The starting design was an antibody Fv modelled against a DUF2256 domain-containing protein from Collinsella aerofaciens. Everything said here about structures and binding comes from computation rather than measurement.

Target: MIEKRCLYCGKKYLAKTKRSRFCSDRCRVNANREMIVVSKAPNTITVDTIAKSAVIMRGDAAFFDAAAQRGPVKYRKACRDISETVIEKLAEWGL

Starting Fv: VH: EVKLEESGGGLVQPGGSMKLSCVASRFNISNERMNWVRQSPEKGLEWVAQISDQSLNYATHYAESVKGRFTISRDDSKSSVYLQMNNLRAEDTGIYYCTGGLRMNWGQGTLVTVSA VL: DIVMTQAAPSVPVTPGESVSISCRSSKSVKTKLGYDMLYWFLQRPGQSPQLLIYRASNRNSGVPDRFSGSGSGTAFTLRISRVEAEDVGVYYCMQKGPSPWTFGAGTKLELK

Modelled complex:
């Protein structure tokens, strides 16, 4: 069993193989349904790419939100702006 | 100071055409969804049109009331957003605002009056 | 389209009082990742709207702490404590989730 992060919801889970990408069939099906075509052919973003991007961006939003609240006072505004930018981009993508 | 400036409004007869411009200063619009929102006494604030950035292939969206008559466009090299309005109707009368960005910056608005 | 409803078209207030303004949405404005995309604006007479509260509860820079937002999903409240004369104007809620963006009809704050 290998500890991994779900590419859709971002939660840690135990996987049977290194190729596992989702913590559940529900997350896999939801990721597939929510695929967004963000470019013209030939640049179609796949379900797997969207799920990886969402996990990274959710992590960044949470990290910079925490830094905006509890980090050095000098940088709190910048950290807030970064977190909000990420959140709004995720919302634009339907996530 | 971030500034959005709308221009191009005025008086026009029903069936006429008009092009609105919005120029941003101290605000990089290239990564932002940009919008036109209008305001009238009858309908209040009403979203009109949106144009996405490159991440969504500059996709455009329109309110049903203006679909087929209005065209939103952008020129990121000029920090500008445009609204081409054709076949104007009395109900298109209102103050047209350009808005977008993280802080939802609004311009001062430009008045469009459609009247015989 | 998500309909935004502000039930009160106006609220009379005496300076120094506290007031709450309600906004309801016809569908949840919460994203799949749990963010409430609900925004509050103030439009003072003769001015364009200005952002007060982003994502339901967060004050925009320069907004006094007597303004606070609360709520989640479909029901939201803007609270103004110790109302001042400069707070006069129309307060709008707006959802910034799915297109089209939609606005409430506004609630006018008037001094008695």
């Amino acid at each position: 069993m290998i500890e991994k992060r779900c590419l859709y919801c971002g939660k840690k889970y135990l996987a049977k193989t290194k190729r596992s990408r989702f913590c559940s069939d529900r997350c896999r099906v939801n990721a597939n349904r929510e695929m967004i075509v963000v470019s013209k052919a030939p640049n179609t973003i796949t379900v797997d790419t969207i799920a990886k991007s969402a996990v990274i961006m959710r992590g960044d939003a949470a990290f910079f939100d925490a830094a905006a609240q509890r980090g050095p006072v000098k940088y709190r505004k910048a950290c807030r702006d970064i977190s909000e930018t990420v959140i709004e981009k995720l919302a634009e993508w339907g996530l | 100071e971030v500034k959005l400036e709308e221009s191009g409004g005025g008086l026009v007869q029903p069936g006429g055409s008009m092009k609105l411009s919005c120029v941003a200063s101290r605000f990089n619009i290239s990564n932002e969804r940009m919008n036109w929102v209008r305001q009238s006494p009858e309908k209040g604030l009403e979203w009109v049109a949106q144009i996405s950035d490159q991440s969504l292939n500059y996709a455009t969206h329109y309110a049903e009331s203006v679909k087929g008559r209005f065209t939103i466009s952008r020129d990121d090299s000029k920090s500008s957003v445009y609204l081409q309005m054709n076949n104007l109707r009395a109900e298109d009368t209102g103050i047209y605002y350009c808005t977008g960005g993280l802080r939802m910056n609004w311009g001062q608005g430009t008045l469009v009056t459609v009247s015989a | 389209d998500i309909v935004m409803t502000q039930a009160a078209p106006s609220v009379p207030v005496t300076p120094g009082e506290s007031v709450s303004i309600s906004c309801r949405s016809s569908k949840s404005v919460k994203t799949k990742l749990g963010y409430d995309m609900l925004y509050w604006f103030l439009q003072r007479p003769g001015q364009s709207p200005q952002l007060l509260i982003y994502r339901a509860s967060n004050r925009n820079s320069g907004v006094p702490d007597r303004f606070s937002g609360s709520g989640s999903g479909t029901a939201f409240t803007l609270r103004i404590s110790r109302v001042e004369a400069e707070d006069v104007g129309v307060y709008y809620c707006m959802q910034k989730g799915p297109s089209p963006w939609t606005f409430g009809a506004g609630t006018k704050l008037e001094l008695k």

Numbering is sequential along each chain, not by an antibody scheme. The Fv sat mainly along the target's acid-rich C-terminal helix. Heavy R103, light R55, light K96 and heavy R33 formed salt bridges with target D81, E84, E88 and E92, respectively, and heavy D53 paired with target K89. Light L33, Y35 and M37 covered a more hydrophobic stretch from target I87 to L95.

## Mutant 1

Honestly, heavy E32Q + heavy L102P + light P98E looked like an improvement in predicted binding, and it became the parent. Heavy E32 had no lasting contact, whereas Q32 hydrogen-bonded to target T85. A neutral amide plausibly suited this acidic helix better than a carboxylate. Heavy P102 kept the leucine's contact with target D81 but gave up E84 and E88. Light 98 had no steady partner either way. No single mutation could be credited.

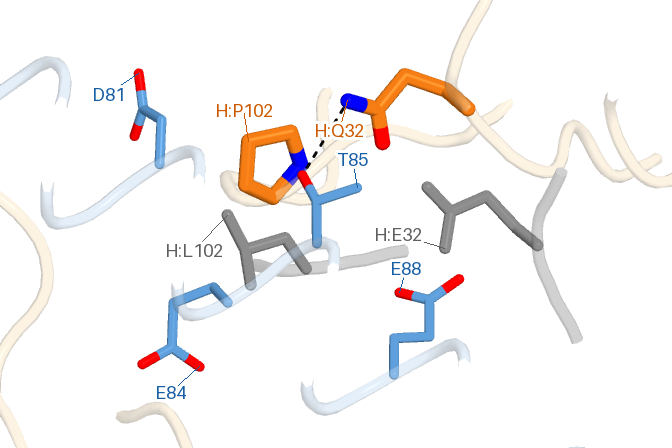
Heavy L102P and E32Q near target D81, E84, T85 and E88, with old side chains gray, new ones orange and target residues blue. The close-ups each come from a single predicted structure, whose polar contacts are dashed; a bond that most other predictions lack is treated as absent in the text.

## Mutant 2

The parent was changed by heavy S55T + light T31N + light Y35F. Predicted binding was severely impaired, and the mutant could not be placed reliably. In the parent, heavy S55 hydrogen-bonded to target K89, light T31 touched target A91 and bonded to the L95 backbone, and light Y35 rested against target I87. Without a trustworthy pose, I couldn't say which substitution hurt.

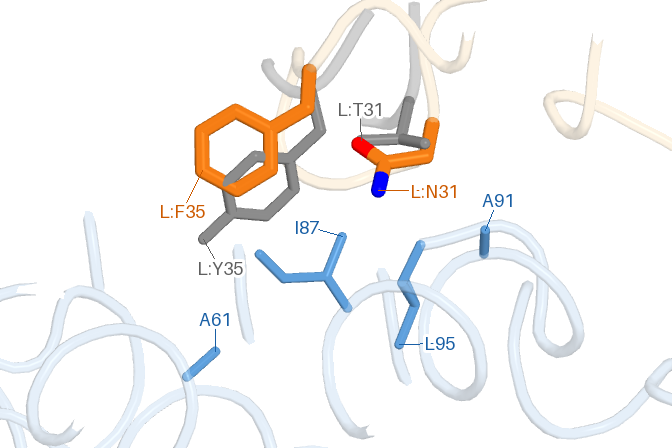
Light Y35F and T31N laid onto the parent's pose, near target I87, A91 and L95.

## Mutant 3

Predicted binding for heavy L56P + light L33F was stronger than the parent's, so this mutant took over. Light F33 kept the leucine's contacts with target R58 and L95, including the backbone hydrogen bond, and also reached A54 and L90. The ring may have filled this largely hydrophobic patch better, though it wasn't tested alone. Heavy 56 left target K89 and W93 and only grazed E92, while heavy S52 gained a hydrogen bond to E92.

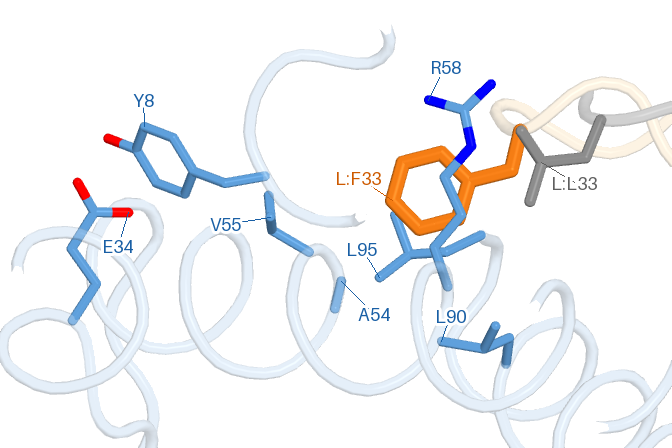
Light L33F among target A54, R58, L90 and L95.

## Mutant 4

Heavy M104S + light W101N looked like a step forward in the model and became the parent. Heavy 104 had no steady contact before or after, and light N101 lost the tryptophan's contact with target E88, so the direct contacts didn't explain the gain. Elsewhere, light R55 picked up a salt bridge to target D65 and light N58 a hydrogen bond to target Q69, while heavy R33 lost its salt bridges. Removing bulk may have let the Fv settle differently.

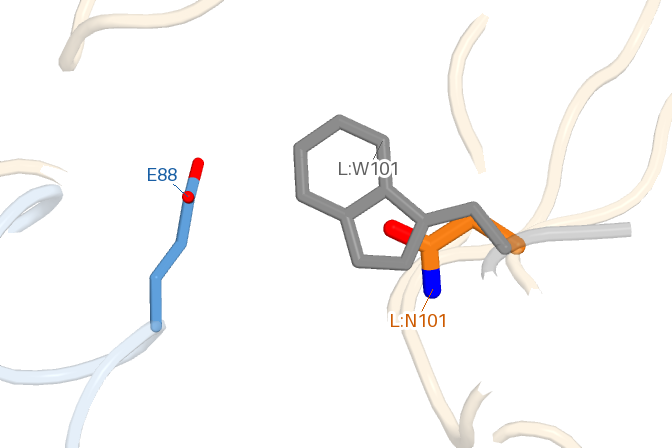
Light W101N beside target E88.

## Mutant 5

Light F33I + light Y35Q + light Y54K brought a large predicted loss of binding, and the parent stayed. Light I33 still touched target R58 but lost L90 and L95, backbone bond included. Light Q35 remained against target I87. Light Y54 had bonded to target Q69 and lain across R80 and E84, whereas lysine only brushed E84. The pose shifted, perhaps because so much aromatic surface went at once.

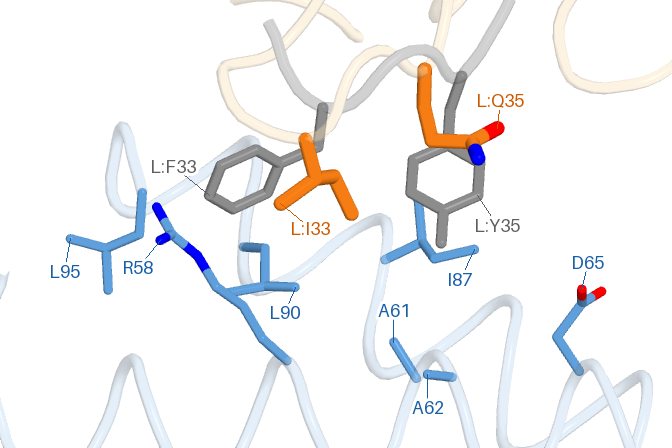
Light F33I and Y35Q near target R58, I87, L90 and L95.

## Mutant 6

Modelled binding for heavy R103N + light Y54T was weaker than the parent's. Heavy N103, shorter and uncharged, could not keep the arginine's salt bridge to target D81. Light T54 hydrogen-bonded to target E84 but no longer reached Q69 or R80. Either loss could have outweighed the new bond.

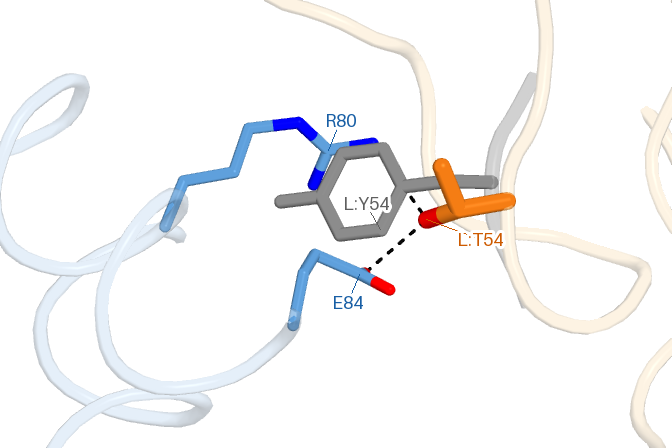
Light Y54T beside target R80 and E84.

## Mutant 7

Frankly, heavy G101Y + heavy P102K looked like a big step backward in the prediction. The glycine had only skimmed target E88, while heavy Y101 bonded to target T85 and the D81 backbone. Heavy K102 added a salt bridge to D81, where proline had simply rested. However, heavy R103 lost D81 and heavy Q32 lost T85, so the new side chains seemed to displace existing partners.

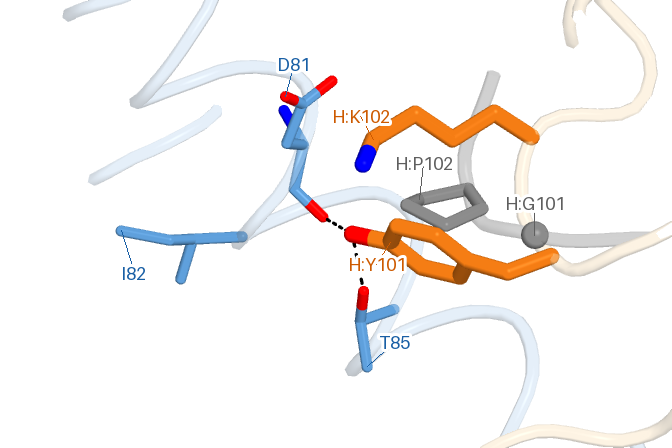
Heavy P102K and G101Y near target D81, I82 and T85.

## Mutant 8

With heavy P102L + light N60D, predicted binding was impaired. Restoring leucine moved heavy 102 from target D81 to E84 and T85, and the hydrogen bonds from heavy Q32 and S52 disappeared. Light D60 traded a hydrogen bond to target R80 for salt bridges with K77 and R80. Those pairs apparently didn't compensate, perhaps because exposed salt bridges compete with water.

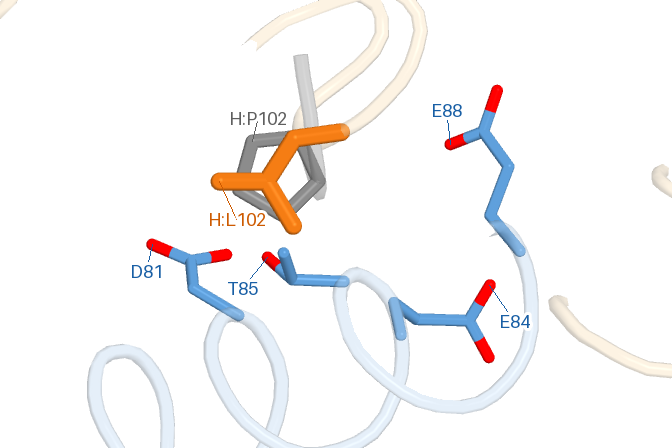
Heavy P102L near target D81, E84, T85 and E88.

## Mutant 9

Computed binding for heavy R103K + light N60L fell far below the parent's. Lysine preserved the salt bridge to target D81, but light L60 had no polar side chain to bond with target R80. The links from light R55 to target D65 and light N58 to target Q69 also went. That made me suspect the light mutation, though lysine wasn't cleared.

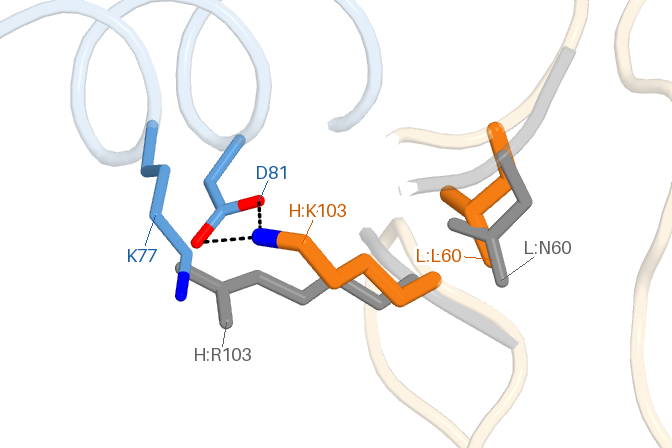
Heavy R103K and light N60L, with target K77 and D81.

## Mutant 10

Heavy S30T + heavy S52A + light R55K looked like a setback for predicted binding. Heavy 30 had no steady contact either way. Heavy A52 lacked the hydroxyl that had bonded to target E92. Light K55 held target E84 and I87 but lost D65, probably because lysine spans separate carboxylates less easily than arginine's broad guanidinium does.

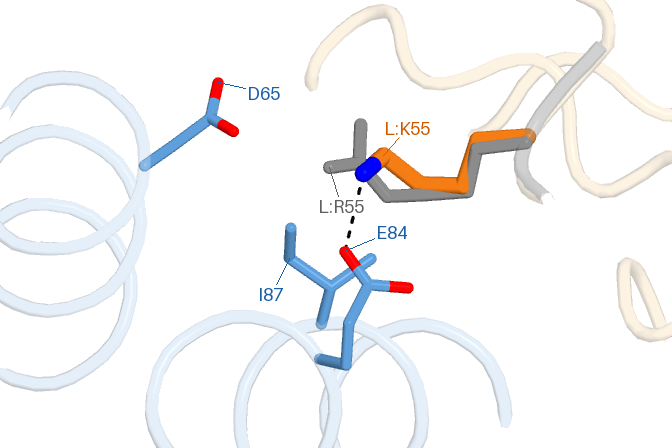
Light R55K among target D65, E84 and I87.

## Mutant 11

The next change was heavy R103D + light Y35L, and modelled binding weakened. Heavy D103 paired with target K77 and R80 but put a negative charge beside D81, the arginine's former partner, which likely offset the gain. Light L35 kept the tyrosine's contact with target I87, although light Y54 and R55 no longer pressed against target E84.

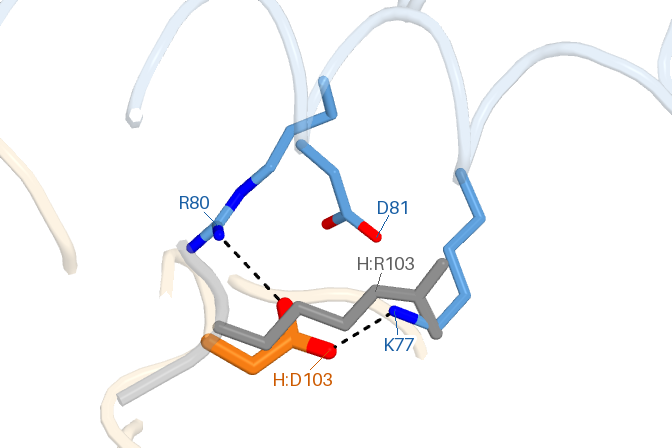
Heavy R103D near target K77, R80 and D81.

## Mutant 12

Predicted binding for heavy R103E + light F33Y came out below the parent's. Heavy E103 paired with target K77 and again brought like charge near D81. Light Y33 kept the phenylalanine's contacts, touched target Y8 and bonded to target E34, but light M37 and K96 loosened against target E88. I suspected the charge reversal, though the tyrosine was never tested separately.

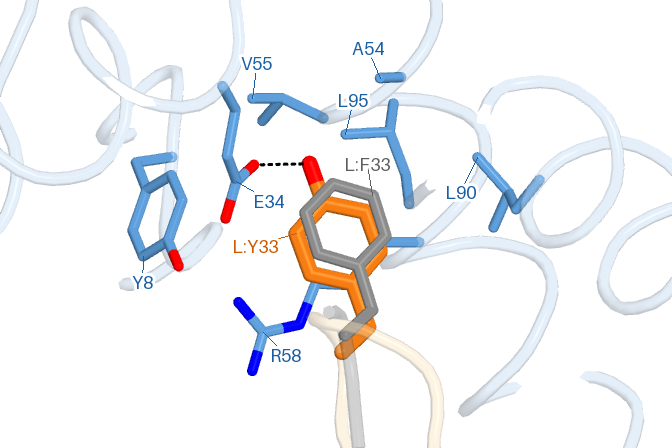
Light F33Y near target Y8, E34, R58, L90 and L95.

## Mutant 13

Honestly, heavy P102I + heavy R103N + light Y35F looked like a major step backward in the model. Heavy I102 still touched target D81 and light F35 still touched target I87, but heavy N103 made no lasting contact. The pose shifted, and heavy S52 lost target E92. Giving up both the proline's rigidity and the arginine's salt bridge may have unsettled CDR-H3.

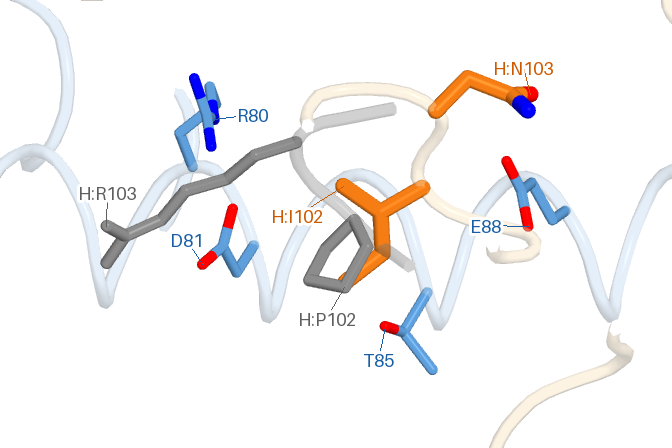
Heavy P102I and R103N near target R80, D81, T85 and E88.

## Mutant 14

Heavy R103L + light T31S sharply impaired predicted binding, leaving no dependable pose. Leucine could not supply the arginine's salt bridge to target D81, and serine lacked the methyl group of light T31, which had nestled against target A91 and L95. Weakening opposite ends of the interface together was a plausible cause, but only a guess.

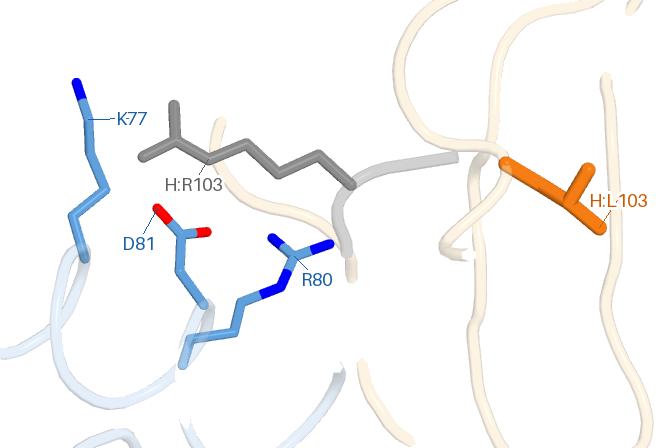
Heavy R103L laid onto the parent's pose, near target K77, R80 and D81.

## Mutant 15

Expected binding for heavy S30H + heavy P102M + heavy R103W was lower than the parent's. Heavy 30 again had no steady partner. Heavy M102 left target D81 for E84, T85 and E88, and heavy W103 found nothing to replace the D81 salt bridge. The pose shifted, and heavy Q32 and S52 lost their hydrogen bonds, suggesting that extra hydrophobic bulk suited this charged surface poorly.

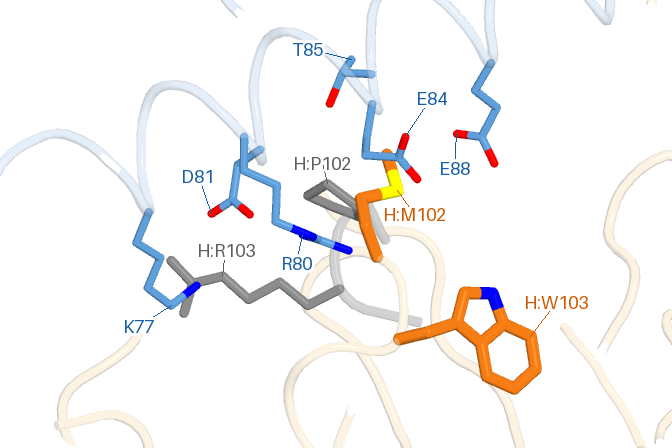
Heavy P102M and R103W near target R80, D81, E84, T85 and E88.

## What the target wants

The best design was mutant 4, with a confidently modelled interface and predicted binding far better than the start's. It carried heavy E32Q + L56P + L102P + M104S and light L33F + P98E + W101N.

Final Fv: VH: EVKLEESGGGLVQPGGSMKLSCVASRFNISNQRMNWVRQSPEKGLEWVAQISDQSPNYATHYAESVKGRFTISRDDSKSSVYLQMNNLRAEDTGIYYCTGGPRSNWGQGTLVTVSA VL: DIVMTQAAPSVPVTPGESVSISCRSSKSVKTKFGYDMLYWFLQRPGQSPQLLIYRASNRNSGVPDRFSGSGSGTAFTLRISRVEAEDVGVYYCMQKGESPNTFGAGTKLELK

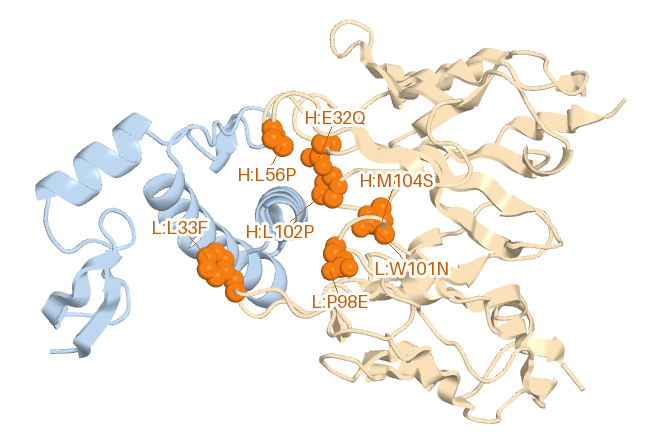
The final complex, with the target pale blue, the Fv pale orange and side chains that differ from the start as orange spheres.

Mutations always came in groups, so preferences at single positions remain inferences. The predictions favored positive charge facing the target's acids: heavy R103 at D81, light R55 between D65 and E84, and light K96 at E88. Heavy D53 complemented target K89. They favored neutral hydrogen-bonding side chains around those pairs, with heavy Q32 at target T85, heavy S52 at target E92, light N58 at target Q69 and light N60 at target R80.

For shape, they favored aromatics: light F33 against target R58, L90 and L95, light Y35 on target I87, and light Y54 over target R80 and E84. Light T31 covered target A91 and L95, and heavy 102 did best as a compact proline.

Going by these predictions, I would avoid replacing heavy R103, especially by putting an acid beside target D81, as well as enlarging heavy 101 or 102 and shrinking the light aromatics. New salt bridges were a poor guide, since several mutants gained them while losing established contacts and were predicted to bind worse.